The target was a DUF7662 domain-containing protein from Geodermatophilaceae, possibly one domain of a longer chain: MSKYDPLEQWLRDPRRGDEATLGFADVEELLGASLPASAGRHRAWWANDPTHVHARAWLHAGWVVDAVDQRSLRVRFRRAA

The starting binder was a nanobody, numbered here sequentially along its chain: QVQLQESGGGLVQAGGSLRLSCAASGRTFSIDVMGWFRQAPGKEREFVAAIFLDVGVPNYADSVKGRFTISRDNAKNTVYLQMNSLKPEDTAVYYCAAVDSDSDTDDNTYWGQGTQVTVSS

Backbone model:
């Protein structure tokens, strides 16, 4: 069980369209926990790299991160084609 | 304890194809993800492709999408990387990676020894 499981379950909802843009605060609300400082400081934290536990959550759900804006604190997920 | 055995690297002309294989052995029950990274001289290791073994969902770096295909044979604990339309910039050492599902962190990744892929023009 990963702290990121709630994000995976949210993305797995079949009624969700092909794109989802969330603020970091929205992600934190889903998780019930704060994101690590690296999410705000390092674009690489959001890489679609399955060796990262957090990336496995969205990748396993069939989604990718396709944009992140660390100034506005927003992330965009897209269904992997 | 997981051991990864890569094969299939070599020298190929631009536009050609290669097929890499990686077989996992040892305590493989908890391996969720297998895939490939590559490292060219003077560059950082970069993600190429991976597949979730339970659902068969593949993920690809943008630079290889449409040219490379990852697949799995769970009965053999093996993944394959079919590399088509190869370019000189694909030249690198390719490393197999396997990720342990029992970890809630980033640190339970096993790595192969690497296999050289060289694409000549």
């Amino acid at each position: 069980m990963s702290k990121y499981d709630p994000l995976e379950q949210w993305l797995r909802d079949p009624r969700r369209g092909d794109e989802a843009t969330l603020g970091f605060a929205d992600v934190e609300e889903l998780l019930g926990a704060s994101l690590p400082a690296s999410a705000g400081r390092h674009r690489a934290w959001w890489a679609n790299d399955p060796t990262h536990v957090h990336a496995r959550a969205w990748l396993h759900a069939g989604w990718v991160v396709d944009a992140v804006d660390q100034r506005s604190l927003r992330v965009r997920f897209r269904r992997a084609a | 304890q997981v051991q990864l055995q890569e094969s299939g690297g070599g020298l190929v002309q631009a536009g050609g194809s290669l097929r890499l294989s990686c077989a996992a052995s040892g305590r493989t029950f908890s391996i969720d993800v297998m895939g490939w990274f590559r490292q060219a001289p003077g560059k950082e290791r970069e993600f190429v492709a991976a597949i979730f073994l339970d659902v068969g969902v593949p993920n690809y770096a943008d630079s290889v999408k449409g040219r490379f295909t990852i697949s799995r044979d769970n009965a053999k604990n093996t993944v394959y990387l079919q590399m088509n339309s190869l370019k000189p910039e694909d030249t690198a050492v390719y490393y197999c990676a396997a990720v342990d599902s029992d970890s809630d962190t980033d640190d339970n990744t096993y790595w192969g020894q690497g296999t050289q892929v060289t694409v000549s023009s």

The site centred on a target loop, Asn48 to His52, and the helix after it, bearing Val53, Arg56, Leu59 and His60. The binder's Val33, Phe47 and Ala50 surrounded the loop's Pro50, and its Phe37 and Val99 met Thr51. Its CDR2 lay against the helix, and Asp106 in CDR3 reached the target's His52 and Val53.

All structures and outcomes here were computed, and none was measured. Each variant was compared with the reference, the best design up to that point.

## Variant 1: position 55

Binding with glutamine in place of Val55, in CDR2, was predicted to hold. Valine had rested against the target's His60, whereas glutamine only grazed His60 and Arg12, so that packing seemed dispensable. The starting design remained the reference.

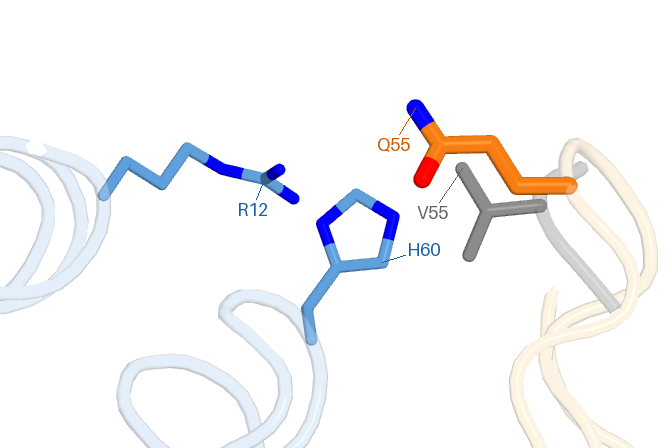
Glutamine (orange) in place of Val55 (gray), with the target's Arg12 and His60 (blue). The close-ups each come from a single predicted structure, whose polar contacts are dashed; a bond that most other predictions lack is treated as absent in the text.

## Variant 2: positions 52, 54 and 104

With glutamate in place of each of Phe52, Asp54 and Asp104, the binder was expected to bind more loosely, and no reliable pose emerged. Phe52 had covered the target's Arg56, Leu59 and His60, while Asp54 had hydrogen-bonded to His60. Trading an aromatic ring for a charge was a plausible cause, though not separable from the other changes. None was kept.

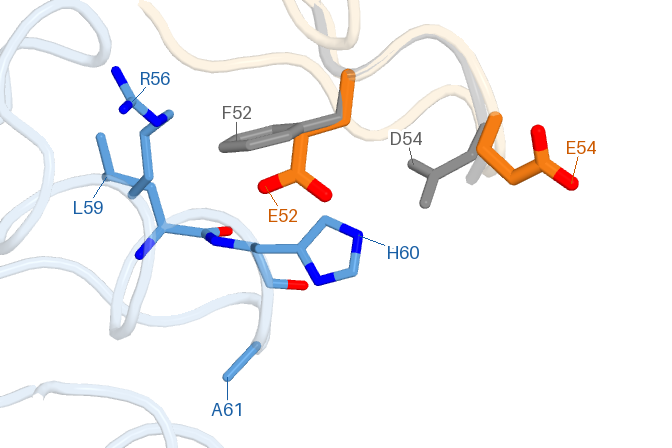
Glutamates in place of Phe52 and Asp54, laid onto the reference pose by the target's Arg56, Leu59 and His60.

## Variant 3: position 101

With glycine in place of Ser101, in CDR3, the modelled complex formed about as readily. Neither residue touched the target steadily. The binder's Thr109 gained packing against the target's Thr51, to no evident benefit, and the reference stood.

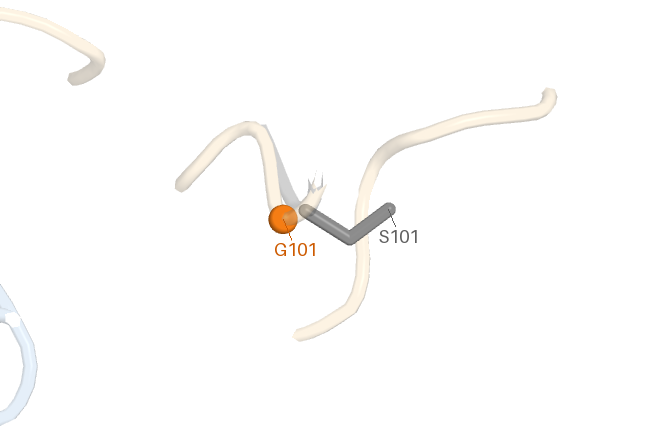
Glycine in place of Ser101, with no target residue close enough to be drawn.

## Variant 4: position 103

Predicted binding with tyrosine in place of Ser103 stayed level. Both side chains merely brushed the target's Arg56. An aromatic ring can stack against arginine, but this one found no such contact and was not retained.

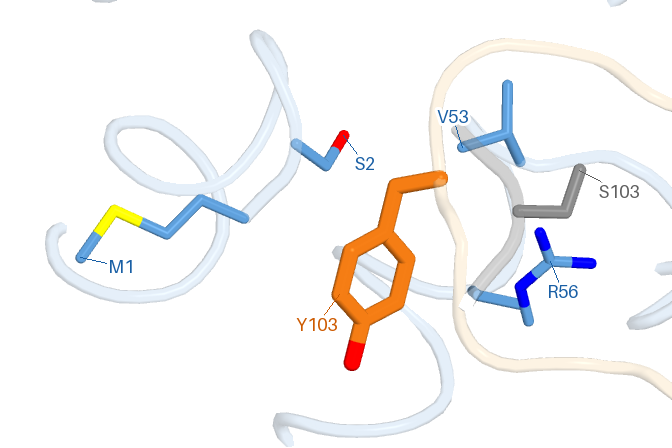
Tyrosine in place of Ser103, near the target's Met1, Ser2, Val53 and Arg56.

## Variant 5: position 104

With asparagine in place of Asp104, the binder was expected to bind much like the reference. The substitution removed a negative charge while preserving shape, and contact with the target's N-terminus stayed faint. The neighbouring Ser103 gained packing and a hydrogen bond to the backbone of the target's Met1, but the reference did not change.

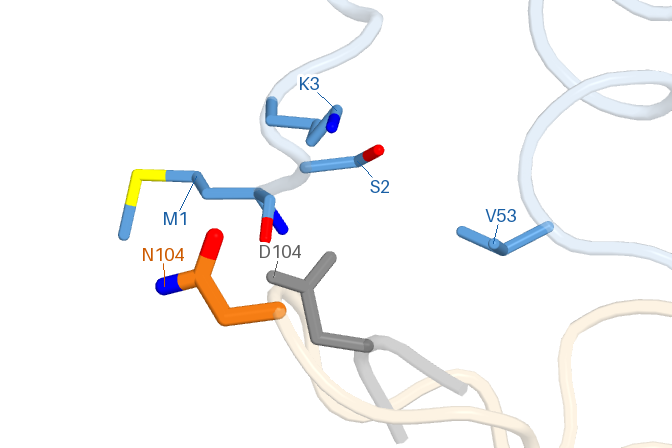
Asparagine in place of Asp104, near the target's Met1, Ser2, Lys3 and Val53.

## Variant 6: positions 55, 103 and 105

With serine in place of Val55, aspartate in place of Ser103 and serine in place of Thr105, the complex was predicted to form less readily. Val55 had lain against the target's His60, and the other two had skimmed Arg56. These modest contacts did not explain why the pose became uncertain. The variant was dropped.

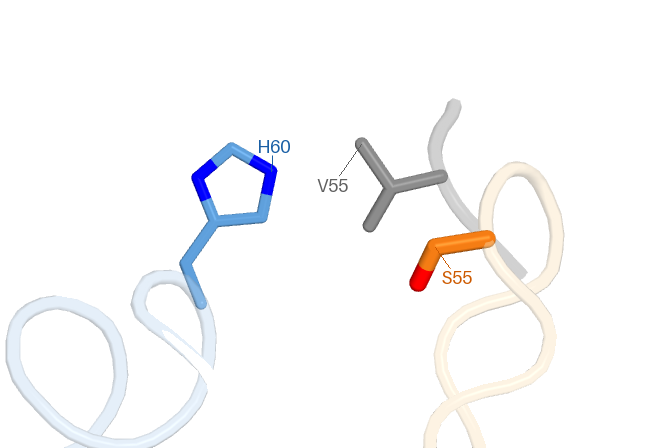
Serine in place of Val55, beside the target's His60.

## Variant 7: positions 50, 52 and 103

Binding with valine in place of Ala50, tyrosine in place of Phe52 and alanine in place of Ser103 was computed to worsen. No dependable pose remained. The first two substitutions enlarged residues already seated against the target's Pro50 and its helix, so crowding was possible at either. The reference stood.

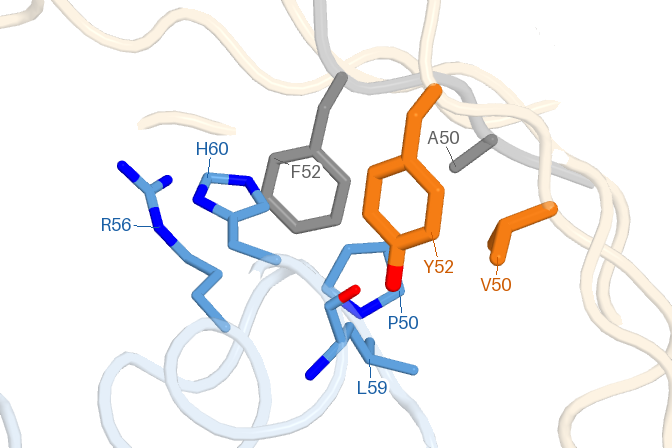
Tyrosine in place of Phe52 and valine in place of Ala50, by the target's Pro50, Arg56, Leu59 and His60.

## Variant 8: positions 50, 52 and 59

With leucine in place of both Ala50 and Phe52, and serine in place of Asn59, the binder was expected to bind more loosely. Its placement became uncertain. The set added bulk at the target's Pro50, removed the flat ring from the helix and shortened a side chain touching the target's Leu59. Any of these could have mattered, and none was kept.

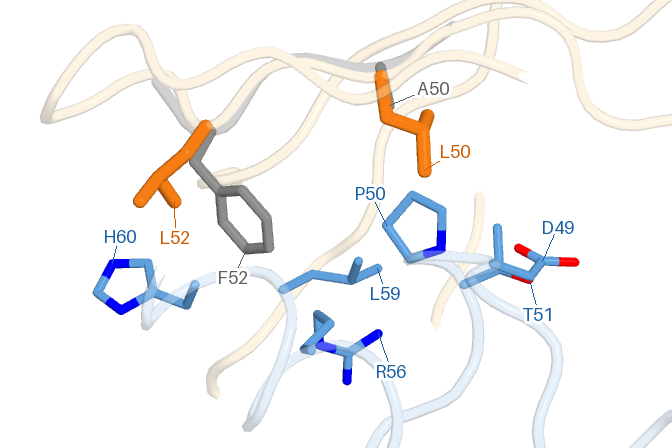
Leucines in place of Phe52 and Ala50, laid onto the reference pose by the target's Pro50, Arg56, Leu59 and His60.

## Variant 9: position 105

With phenylalanine in place of Thr105, the modelled complex formed less readily. Threonine had only grazed the target's Val53 and Arg56, yet its replacement left no trustworthy pose. The large ring may have disturbed CDR3 next to the binder's Asp106, and threonine stayed.

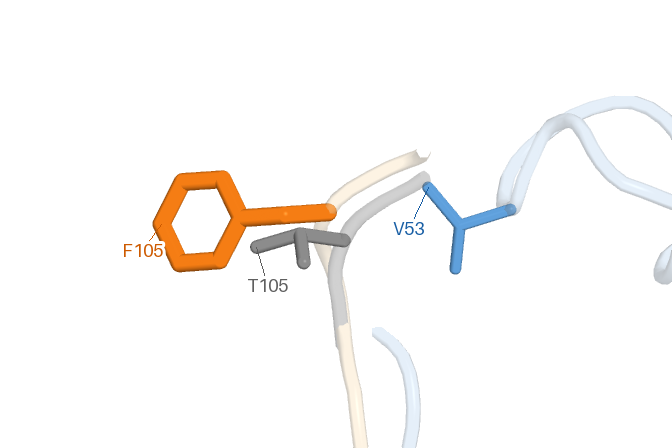
Phenylalanine in place of Thr105, beside the target's Val53.

## Variant 10: positions 52, 59 and 106

Predicted binding with methionine in place of Phe52, aspartate in place of Asn59 and glutamate in place of Asp106 worsened, leaving the pose unresolved. All three had been contact residues. Asp106 had packed against the target's His52 and hydrogen-bonded to the Val53 backbone, a geometry that a longer side chain might miss. The variant was set aside with no single cause identified.

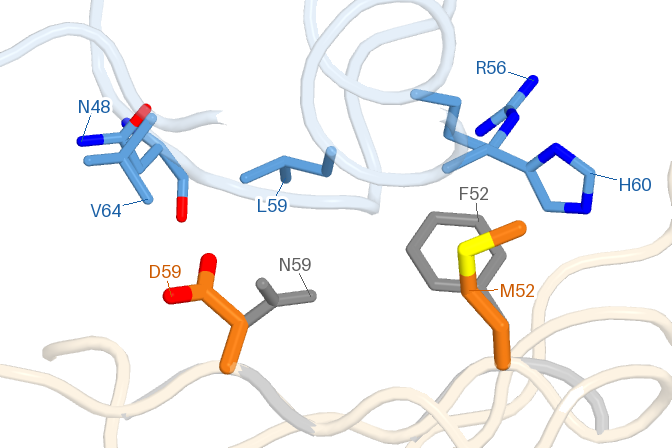
Methionine in place of Phe52 and aspartate in place of Asn59, laid onto the reference pose by the target's Arg56, Leu59 and His60.

## Variant 11: positions 32, 103 and 104

With isoleucine in place of Asp32 and asparagine in place of both Ser103 and Asp104, the binder was expected to bind far more tightly. Ile32, in CDR1, and Asn104 now brushed the target's Arg56, Asn103 made no steady contact, and the binder's Val55 lost its packing on the target's His60. These small shifts did not explain so large a gain. Removing two negative charges may have helped, although Asn104 alone had been neutral. This became the reference.

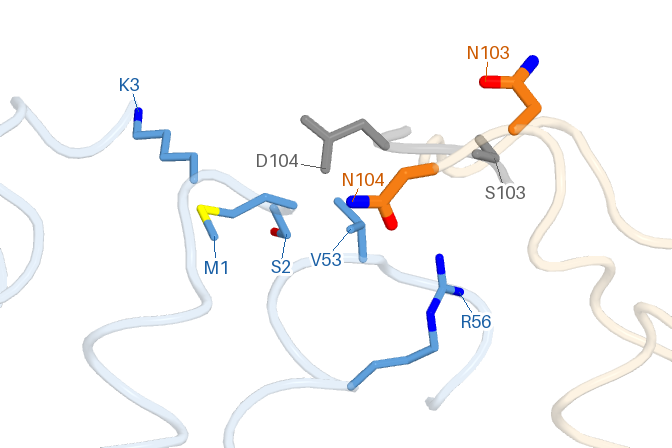
Asparagines in place of Asp104 and Ser103, near the target's Met1, Ser2, Lys3, Val53 and Arg56.

## Variant 12: position 59

With glutamine in place of Asn59, the complex was predicted to form less readily. Both amides packed against the target's Leu59, so the contacts offered no explanation. The longer, more flexible side chain may have fitted less well, and it was not kept.

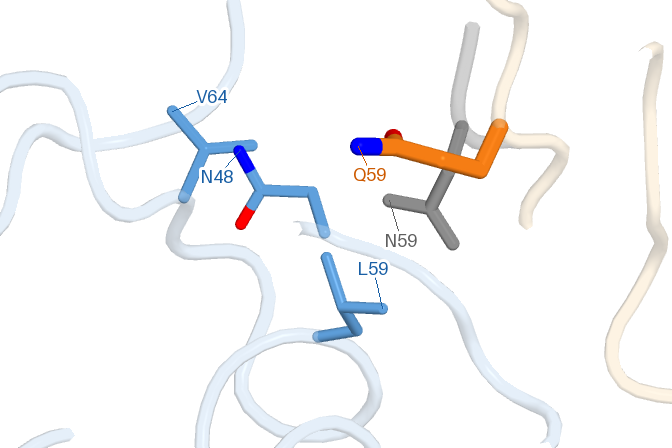
Glutamine in place of Asn59, with the target's Asn48, Leu59 and Val64.

## Variant 13: positions 52, 99 and 109

Binding with leucine in place of Phe52, isoleucine in place of Val99 and valine in place of Thr109 was computed to worsen sharply. No credible pose survived. Phe52 and Val99 had both pressed against the target's Arg56, and Val99 and Thr109 had both met Thr51. Hydrophobic character alone apparently could not stand in for shape. The reference stood.

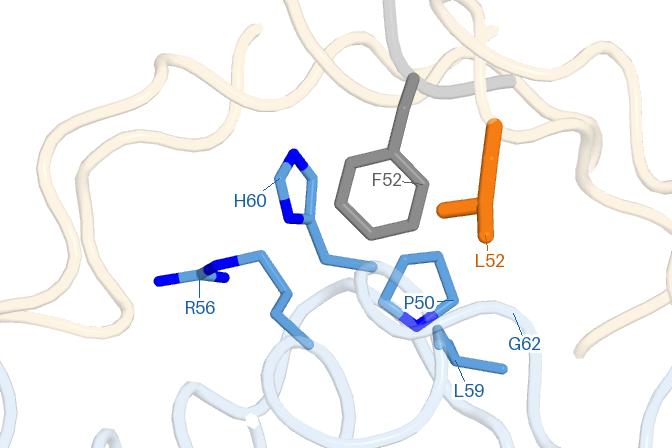
Leucine in place of Phe52, by the target's Arg56, Leu59 and His60.

## Variant 14: positions 50, 104 and 106

With proline in place of Ala50, aspartate in place of Asn104 and glutamate in place of Asp106, the binder was expected to bind far more loosely. The new proline still touched the target's Pro50, but Asp104 no longer reached Arg56, and Glu106 lost the hold on His52 and Val53. The binder's Phe47 shifted from the target's Pro50 to Asn48, and its Phe37 left Asp49. New contacts from the binder's Asn59 and Trp111 evidently did not compensate, and the set was discarded.

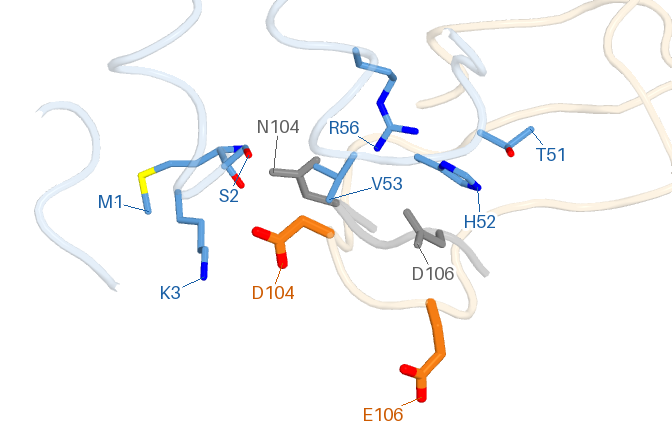
Aspartate in place of Asn104 and glutamate in place of Asp106, near the target's His52, Val53 and Arg56.

## Variant 15: positions 55, 59 and 101

With glutamine in place of Val55, histidine in place of Asn59 and glycine in place of Ser101, the modelled complex formed more readily. His59 kept the packing against the target's Leu59 and added a hydrogen bond to its backbone. Gln55 only grazed the target's Arg12, and Gly101 made no steady contact. Those two had each been neutral in the starting design, which pointed to histidine without proving its role. All three entered the reference.

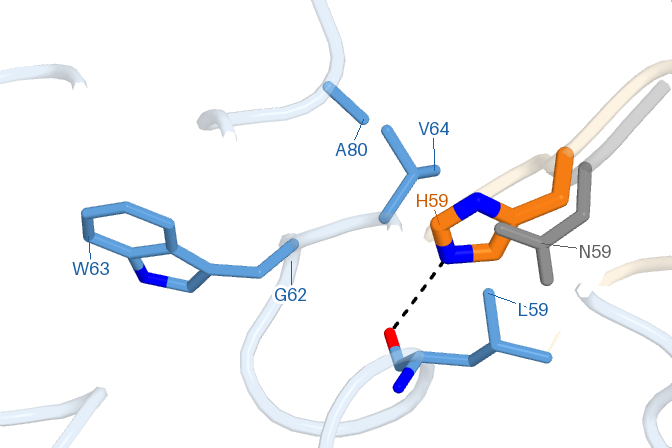
Histidine in place of Asn59, with the target's Leu59, Gly62, Trp63 and Val64.

## Variant 16: position 52

Predicted binding with tyrosine in place of Phe52 worsened greatly. A single added hydroxyl left no reliable pose where phenylalanine had spanned the target's Arg56, Leu59 and His60. Together with the earlier variants here, this suggested a close fit for a flat, nonpolar ring. Phenylalanine stayed.

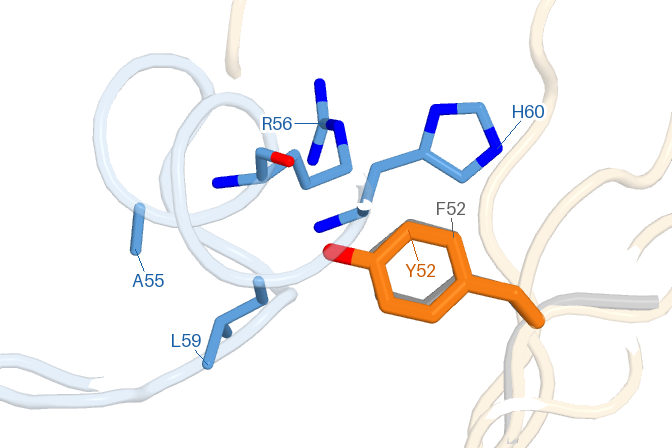
Tyrosine in place of Phe52, laid onto the reference pose by the target's Ala55, Arg56, Leu59 and His60.

## Variant 17: position 99

With tryptophan in place of Val99, the binder was expected to bind much more loosely. Tryptophan still touched the target's Thr51 and Arg56, and added packing and a hydrogen bond to the backbone at Pro50. However, the binder's Val33 and Ala50 both lost that proline. The bulky ring seemed to win its contacts by displacing others, and it was not kept.

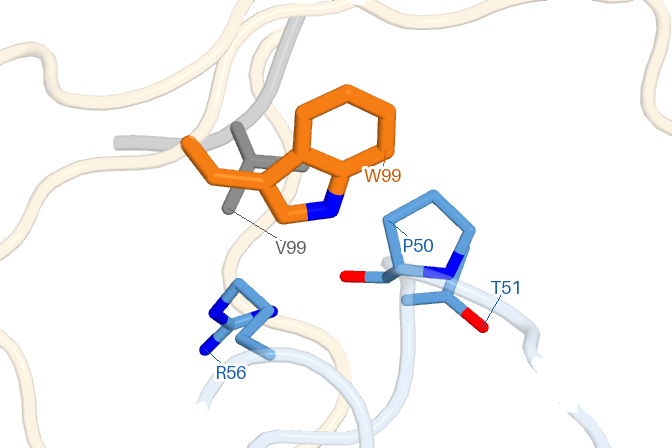
Tryptophan in place of Val99, against the target's Pro50, Thr51 and Arg56.

## Variant 18: position 58

With threonine in place of Pro58, in CDR2, the complex was predicted to form more readily. Neither residue touched the target steadily, but the framework's Trp111 gained packing against the target's Thr51. The effect was presumably indirect, perhaps from freeing the backbone beside the binder's His59. This became the reference.

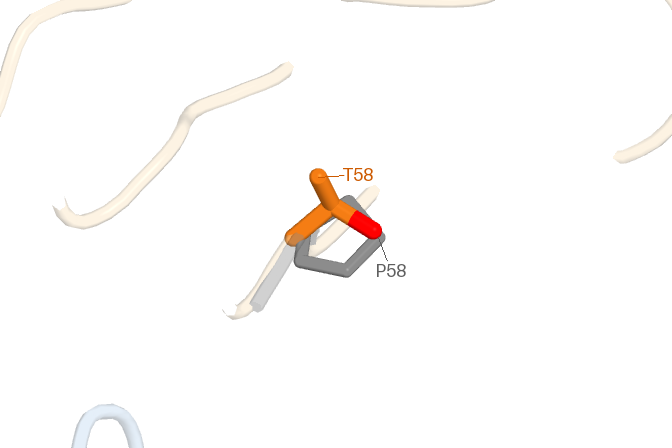
Threonine in place of Pro58, with no target residue close enough to be drawn.

## Variant 19: positions 29, 59 and 104

Binding with aspartate in place of Phe29, asparagine in place of His59 and aspartate in place of Asn104 was computed to worsen markedly. Asn59 kept the contacts with the target's Leu59 but lost histidine's packing on Gly62. Asn104 had by now formed a hydrogen bond to the target's Arg56, which aspartate lost despite its complementary charge. Position 29 made no steady contact, though a charge there might unsettle CDR1. New contacts from the binder's Ile32 and Asn108 did not offset the decline, and the reference stood.

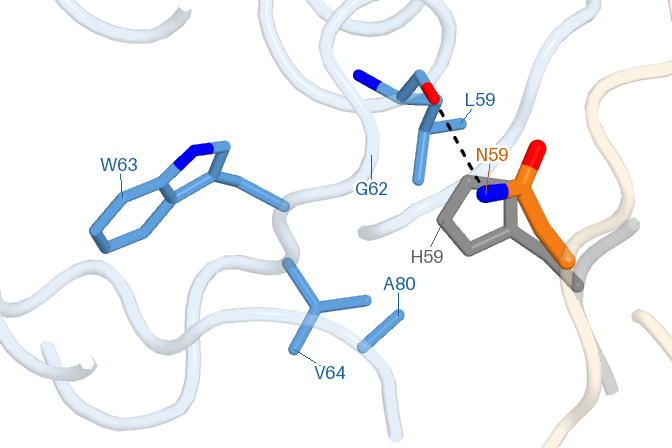
Asparagine in place of His59, with the target's Leu59, Gly62, Trp63 and Val64.

## What the target wanted

The best design was variant 18: QVQLQESGGGLVQAGGSLRLSCAASGRTFSIIVMGWFRQAPGKEREFVAAIFLDQGVTHYADSVKGRFTISRDNAKNTVYLQMNSLKPEDTAVYYCAAVDGDNNTDDNTYWGQGTQVTVSS

It carried Ile32, Gln55, Thr58, His59, Gly101, Asn103 and Asn104. It had a confidently modelled interface and was predicted to bind far better than the starting design.

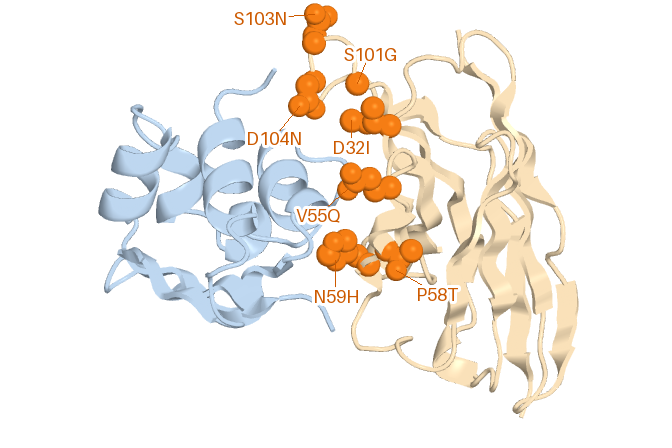
The whole final complex, with the target pale blue, the binder pale orange and the side chains that differ from the start as orange spheres.

At the target's Asp49 to Thr51, the predictions favoured a snug surface built from the binder's compact Val33, Ala50 and Val99, its aromatic Phe37, Phe47 and Trp111, and Thr109. Along the helix, they favoured phenylalanine at binder position 52, with Asp54 hydrogen-bonding to the target's His60 and histidine at 59 meeting the target's Leu59 and Gly62. In CDR3 they favoured short polar residues: Asn104 and the Thr105 backbone bonded to the target's Arg56, and Asp106 to the Val53 backbone. Binder positions 55, 101 and 103 tolerated the single substitutions tried.

The predictions argued most directly against tyrosine at 52, glutamine at 59 and large rings at 99 or 105. Other replacements of Phe52, larger residues at 50, glutamate at 106 and added negative charge also fared poorly, though only in combinations, so the case against each was less certain.